Substitutions in a nanobody against a blue copper protein

The target is a blue (type 1) copper domain-containing protein from Halomicrobium zhouii, or possibly one domain of it.

Target sequence: MAGCGGGGSSEPQGEVTAEVTLTEDEAFDPLRVHVAEGEAVRWINETGERRTVRANTEVDGSNEWELDLAIEAGETGAHTFQSSGVYSYHDAQDTHFLMCGAVAVGDTSEDDVGSLPCE

Starting nanobody, numbered sequentially: QVQLQESGGGTVQPGGSLKLSCSAAPESGLRIIVMGWFRQAPGQEREFVAGINMAFGRAYYADSVKGRFTISRDNAMNAVYLQMNSVKAEDTAVYYCAAIARPRGTTGGRDYNYWGQGTQVTVSS

Co-folded model of the target and the binder:
């Protein structure tokens, strides 16, 4: 059963079914991806420096969510999505919202993602 | 191609105000992501003044103009404005409108790739 004490349970990481590359020209590629509920997206940092994938709830239509995923150069990070909806994000270093993306989850499709600030 | 047209330049006294305008005419298939202003004084390199993300309306300013200049946008007209208040002699320069524009559905790059011809602002006593 659930453990008592200071640690608590961690959520199992879902299967990675989509990958997004942080490119050297400072883009998330692809701009939009889809995963099912319970599945994960993996970000691959090809930029040569540390980058942070950060949730951006200011985009119309995005679910409320939190992410602040630091990824060292050449490394990867992942996040599992539990609920249907659109989840918008950007690179935390991006001062003009020129580097952004979105994940469509579950019953939401990539076509349901509206305009993004970086496109 | 994106055509950018500046207007509103002129002569203003120190401490005064002036409003610059820039309208954009992008070719079909291009989307303007950011519009901004740069300036160049004689004998100096061109410098960033202010920029704005057209979708979000989030503005960014060079330190030298924070609190005095305000950039705003009008998406219906594909236009941006630079309200220059409390102007100083060091604000004298040619002001260039600039844009970052891309084919729809593409991303990448943060260099301003389209430029206007410039409008002169002169701050004189």
């Amino acid at each position: 059963m659930a453990g008592c004490g200071g640690g608590g349970s961690s959520e199992p990481q879902g299967e990675v079914t989509a990958e997004v590359t942080l490119t050297e020209d400072e883009a998330f590629d692809p701009l939009r991806v889809h995963v099912a509920e319970g599945e994960a997206v993996r970000w691959i940092n090809e930029t040569g420096e540390r980058r942070t994938v950060r949730a951006n709830t200011e985009v119309d239509g995005s679910n409320e969510w939190e992410l602040d995923l630091a990824i060292e150069a050449g490394e990867t990070g992942a996040h599992t999505f539990q609920s249907s909806g659109v989840y918008s994000y950007h690179d935390a270093q991006d001062t003009h919202f020129l580097m952004c993306g979105a994940v469509a989850v579950g019953d939401t499709s990539e076509d349901d993602v509206g305009s993004l600030p970086c496109e | 191609q994106v055509q950018l047209q500046e207007s509103g330049g002129g002569t203003v006294q120190p401490g005064g105000s002036l409003k610059l305008s820039c309208s954009a005419a992008p070719e079909s298939g291009l989307r303007i992501i950011v519009m901004g202003w740069f300036r160049q004084a004689p004998g100096q390199e061109r410098e960033f003044v202010a920029g704005i993300n057209m979708a979000f309306g989030r503005a960014y300013y060079a330190d030298s103009v924070k609190g005095r200049f305000t950039i705003s946008r009008d998406n219906a007209m594909n236009a941006v404005y630079l309200q220059m208040n409390s102007v100083k002699a060091e604000d004298t320069a040619v002001y260039y409108c600039a844009a970052i524009a891309r084919p729809r559905g593409t991303t990448g790059g943060r260099d301003y790739n389209y430029w206007g011809q410039g409008t002169q602002v002169t701050v004189s006593s």

All structures and changes in binding described here come from computer prediction, not laboratory measurement.

The first round makes R58M in CDR2 of the starting design, our initial reference. The binder's R58 rests against the target's F97. When it comes to this substitution, predicted binding stays about where it was. Methionine keeps the F97 contact and reaches the target's P117, suggesting that a long neutral chain serves as well as a charged one. The reference is unchanged.

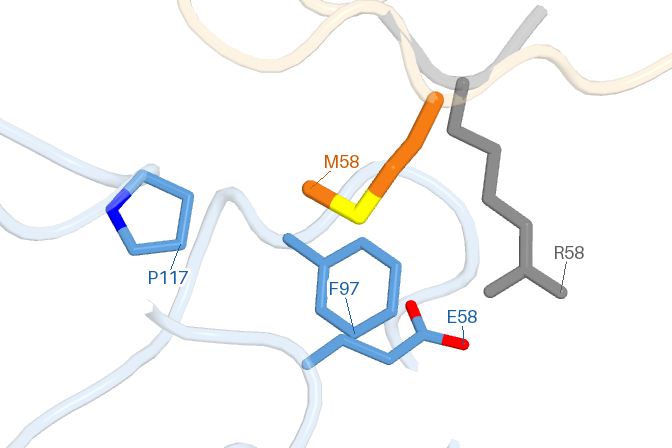
R58M beside target E58, F97 and P117, with the old side chain gray, the new one orange and target residues blue. Only one of the repeated predictions is pictured each time, with dashes for its possible hydrogen bonds; the text follows the consensus of the predictions, so the two can differ.

The next round pairs N53E in CDR2 with G105I in CDR3. N53 hydrogen-bonds to the backbone of target H96 and P117, while G105 only grazes target E119. In this model, the pair appears to leave the binder worse at binding. No reliable pose emerges. Glutamate lacks asparagine's hydrogen-bond donor and isoleucine restricts a flexible loop position, so either could be responsible.

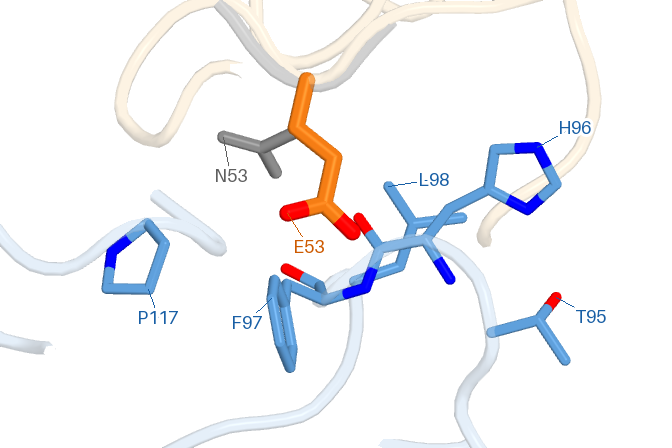
N53E laid onto the earlier pose, with target H96, F97 and P117.

R102Y replaces a CDR3 arginine that hydrogen-bonds to the backbone of target C118. For this binder, the substitution is predicted to hinder binding. The model cannot place the variant with confidence. A rigid tyrosine ring probably cannot reproduce the bond made by the long, flexible arginine.

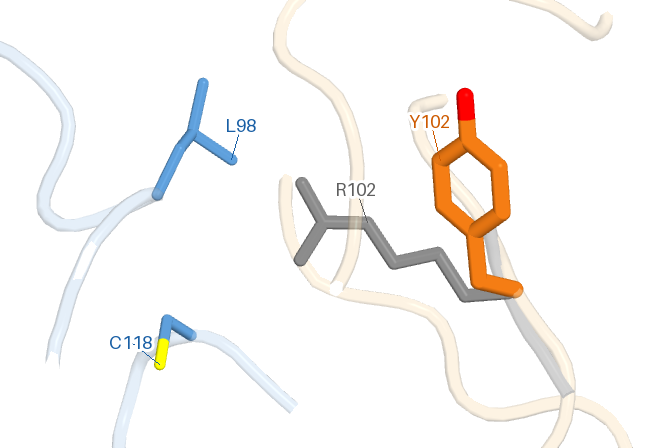
R102Y laid onto the earlier pose, with target L98 and C118.

F56L alters a CDR2 residue lying against the target's E58, V59, F97 and P117. Here, predicted binding gets much better. Leucine touches the same residues, so the contacts alone do not explain the gain, although a smaller hydrophobic group may fit this patch more comfortably. The F56L design becomes the reference.

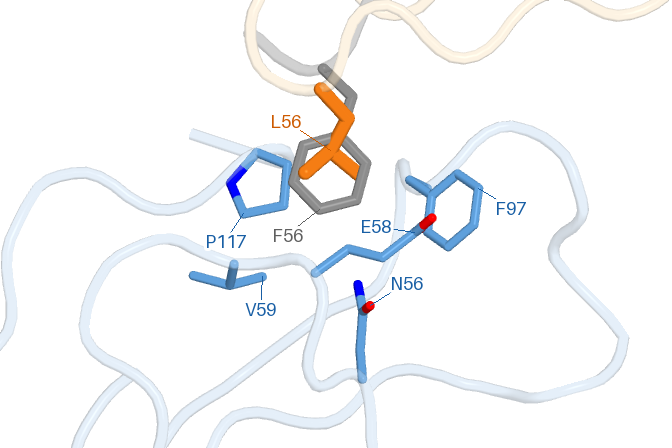
F56L among target E58, V59, F97 and P117.

R58S and R110T come next. In the new reference, binder R58 forms a salt bridge with target E58 and touches F97, while R110 in CDR3 forms one with target E26 and touches L98. In this model, the pair appears to leave binding no better or worse. Serine still meets F97, and threonine hydrogen-bonds to E26 and retains L98. Binder N53 loses a bond to the F97 backbone, and L56 loses contact with target E58. Both salt bridges seem dispensable, perhaps because exposed charges are well solvated anyway. Neither substitution is kept.

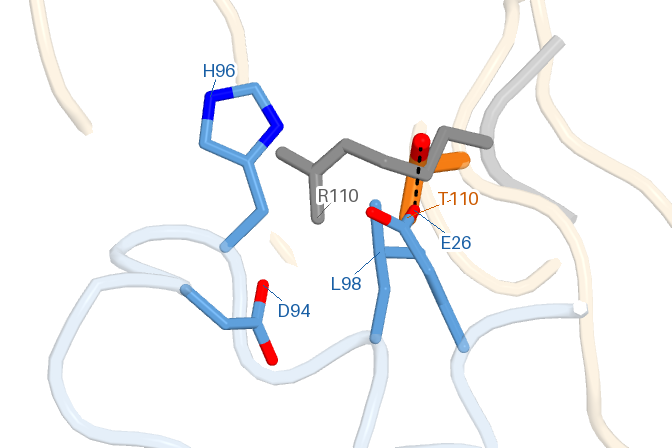
R110T near target E26, D94, H96 and L98.

The following round combines N53S and A55F in CDR2. N53 bonds to the backbone of target H96, F97 and P117, and A55 sits against P117. For this binder, the combination hinders predicted binding. Phenylalanine adds contact with target S115, but serine only brushes H96. Serine may be too short to make the backbone bonds, though the bulky ring could also contribute.

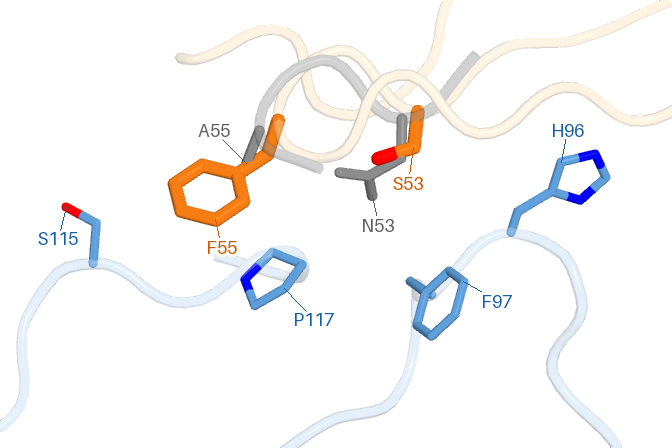
A55F and N53S with target H96, F97, S115 and P117.

I33V and N53K are then tested together. I33 in CDR1 nestles against target L98, C118 and E119, and N53 holds the target backbone nearby. When it comes to this pair, predicted binding gets much worse. There is no dependable pose to inspect. Valine may thin the packing, and lysine may be too long for asparagine's site, but their effects cannot be separated.

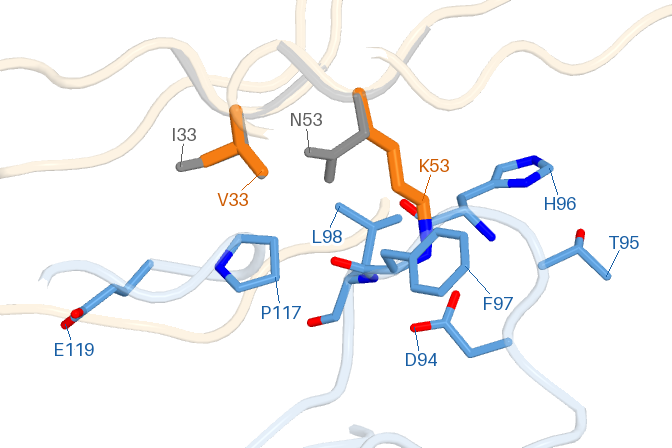
N53K and I33V laid onto the earlier pose, with target H96, F97, L98, P117 and E119.

Y60R and R102L change a CDR2 tyrosine that leans on target H96 and the arginine bonded to the target's C118 backbone. In this model, they appear to leave the binder far worse at binding. The variant has no trustworthy pose. Leucine's side chain cannot hydrogen-bond, which fits the earlier loss at position 102, though the new charge at 60 may also matter.

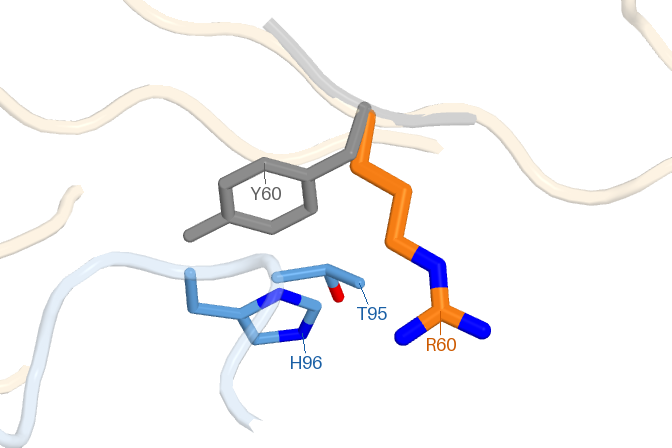
Y60R laid onto the earlier pose, with target T95 and H96.

The next substitutions are V34I, at a CDR1 residue touching target L98, and N53M, at the backbone-bonding asparagine. For this binder, the pair is expected to hinder binding. Isoleucine reaches target H96 as well as L98. Methionine lies against F97 and P117 without hydrogen bonds, and binder L56 loses target E58. Added hydrophobic contact apparently does not make up for the missing polar bonds.

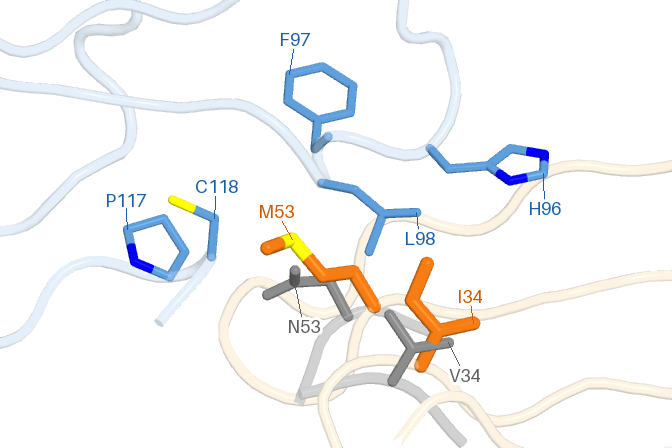
N53M and V34I with target H96, F97, L98 and P117.

N53E is now made alone, at the residue that bonds to target H96, F97 and P117. With this substitution, predicted binding gets worse. Glutamate merely touches F97. Binder Y60 gains contact with F97, while L56 loses it and R110 loses target L98. This round isolates position 53, and suggests that asparagine's short amide matches the target backbone in a way a longer carboxylate cannot.

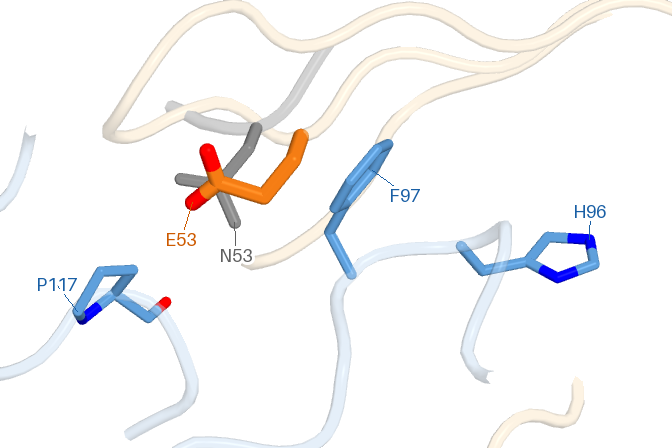
N53E with target H96, F97 and P117.

R102L is next paired with T106N, both in CDR3. R102 bonds to the target's C118 backbone, whereas T106 lies at the fringe of C118 and E119. In this model, the pair appears to leave the binder much worse at binding. No convincing complex forms. Every variant lacking R102 has fared poorly, which points to the arginine, although T106N is not tested alone.

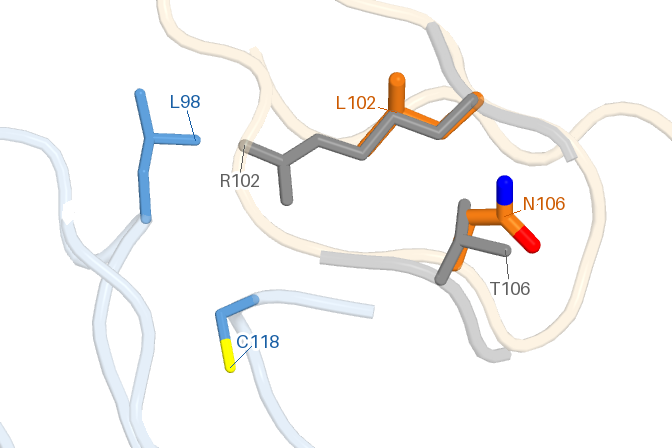
T106N and R102L near target L98 and C118.

Y60S and R110Y replace the tyrosine on target H96 and the arginine that touches target L98 and pairs with E26. For this binder, they hinder predicted binding. Serine scarcely reaches target T95 and H96. The new tyrosine contacts E26, D94 and L98, and binder G109 loses its backbone bond to target D25. The ring may displace CDR3, or serine may offer too little surface.

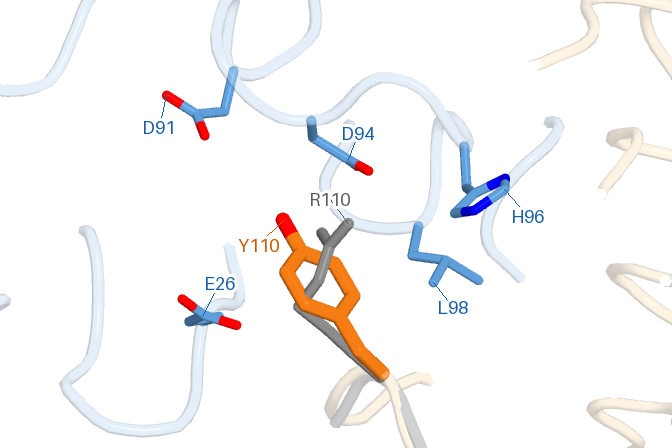
R110Y among target E26, D94, H96 and L98.

T107N changes a CDR3 threonine that sits against target L31, C118 and E119. When it comes to this substitution, predicted binding stays about the same. Asparagine makes only glancing contact with target A27, F28, L31 and C118, so threonine's packing seems to contribute little. The reference still carries only F56L.

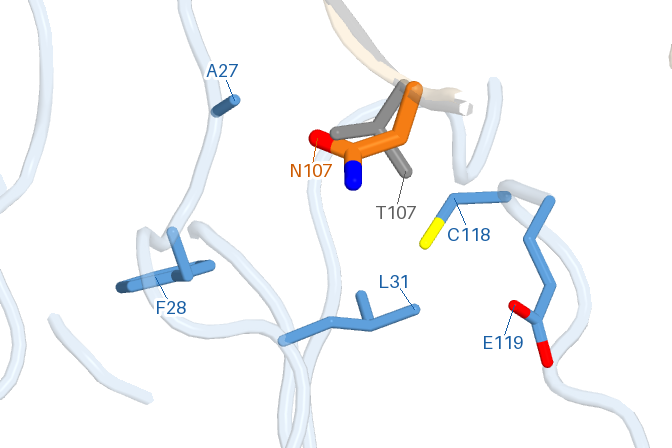
T107N with target A27, F28, L31, C118 and E119.

Y60T and T106I follow. Y60 rests on target H96, and T106 skims C118 and E119. In this model, the pair appears to leave the binder better at binding. Threonine keeps the H96 contact, and isoleucine just brushes C118. The contacts offer no clear explanation, and neither substitution can be credited alone, but position 60 evidently does not require a ring. Both join the reference.

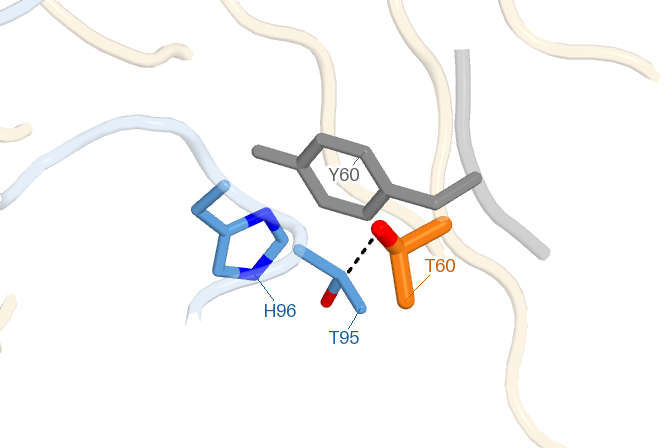
Y60T beside target T95 and H96.

I100R and T107L alter CDR3, where I100 touches target L98 and T107 touches L31, C118 and E119. For this binder, the pair is predicted to be roughly binding-neutral. Arginine still meets L98, probably through its hydrocarbon stem, and leucine retains L31 and E119. Binder R102 gains a bond to the L98 backbone while R110 loses its L98 contact, changes that may offset each other. The reference stands.

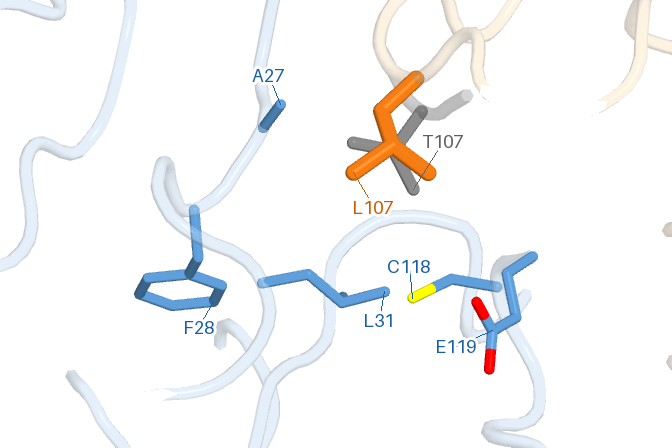
T107L with target A27, F28, L31, C118 and E119.

T107N is now combined with G109K. T107 lies against target L31, C118 and E119, and G109 forms a backbone-to-backbone bond with target D25. When it comes to this pair, predicted binding gets better. Asparagine settles against target A27, L31 and C118 and bonds to the F28 backbone. Lysine makes a backbone bond and a salt bridge with target E26 and touches D94 and M99, despite the like charge of target R51 nearby.

Elsewhere, binder R110 gives up E26 and N53 loses its F97 bond, while V34 gains target H96, R102 bonds to the L98 backbone and the G105 backbone bonds to E119. Since T107N alone was neutral in an earlier reference, lysine may help reseat the loop, but G109K is never isolated. Both substitutions are kept.

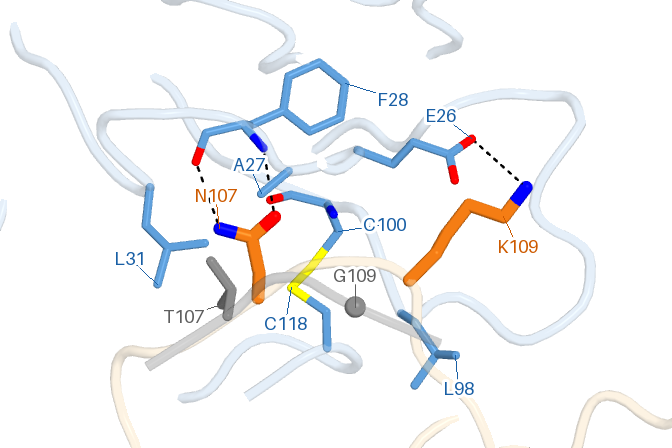
T107N and G109K with target E26, A27, F28, L31, L98 and C118.

The best design carries F56L, Y60T, T106I, T107N and G109K. It has a confidently modelled interface and is predicted to bind far better than the start.

Final sequence: QVQLQESGGGTVQPGGSLKLSCSAAPESGLRIIVMGWFRQAPGQEREFVAGINMALGRATYADSVKGRFTISRDNAMNAVYLQMNSVKAEDTAVYYCAAIARPRGINGKRDYNYWGQGTQVTVSS

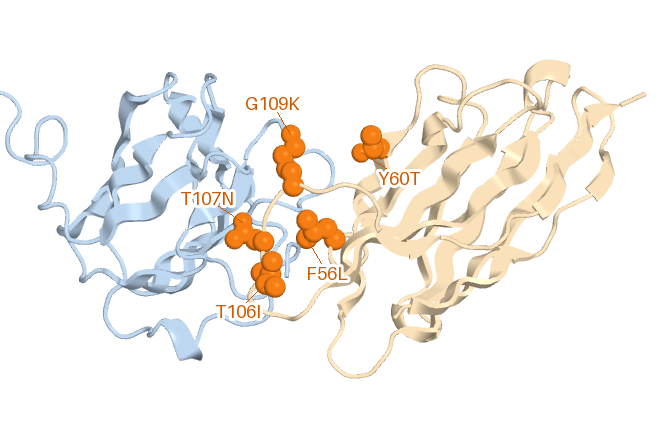
The final complex, with the target pale blue, the binder pale orange and side chains that differ from the start as orange spheres.

The predictions favor a binder that grips the target's loops at H96 to L98 and P117 to E119, largely through backbone hydrogen bonds. Asparagine at binder position 53 and arginine at 102 are the clearest residues to preserve. Leucine is preferred to phenylalanine at 56, against target V59, F97 and P117, and hydrophobic I33 and V34 cover target L98 in the best design. In CDR3, the predictions favor asparagine at 107 together with lysine at 109, facing target E26 to F28. Threonine at 60 with isoleucine at 106 is likewise favored as a pair.

Binder positions 58, 100 and 107 appear tolerant, and the salt bridges from 58 and 110 seem optional. The predictions argue against glutamate at 53 and tyrosine at 102 and, from paired substitutions only, against serine, lysine or methionine at 53, leucine at 102, and serine at 60 with tyrosine at 110.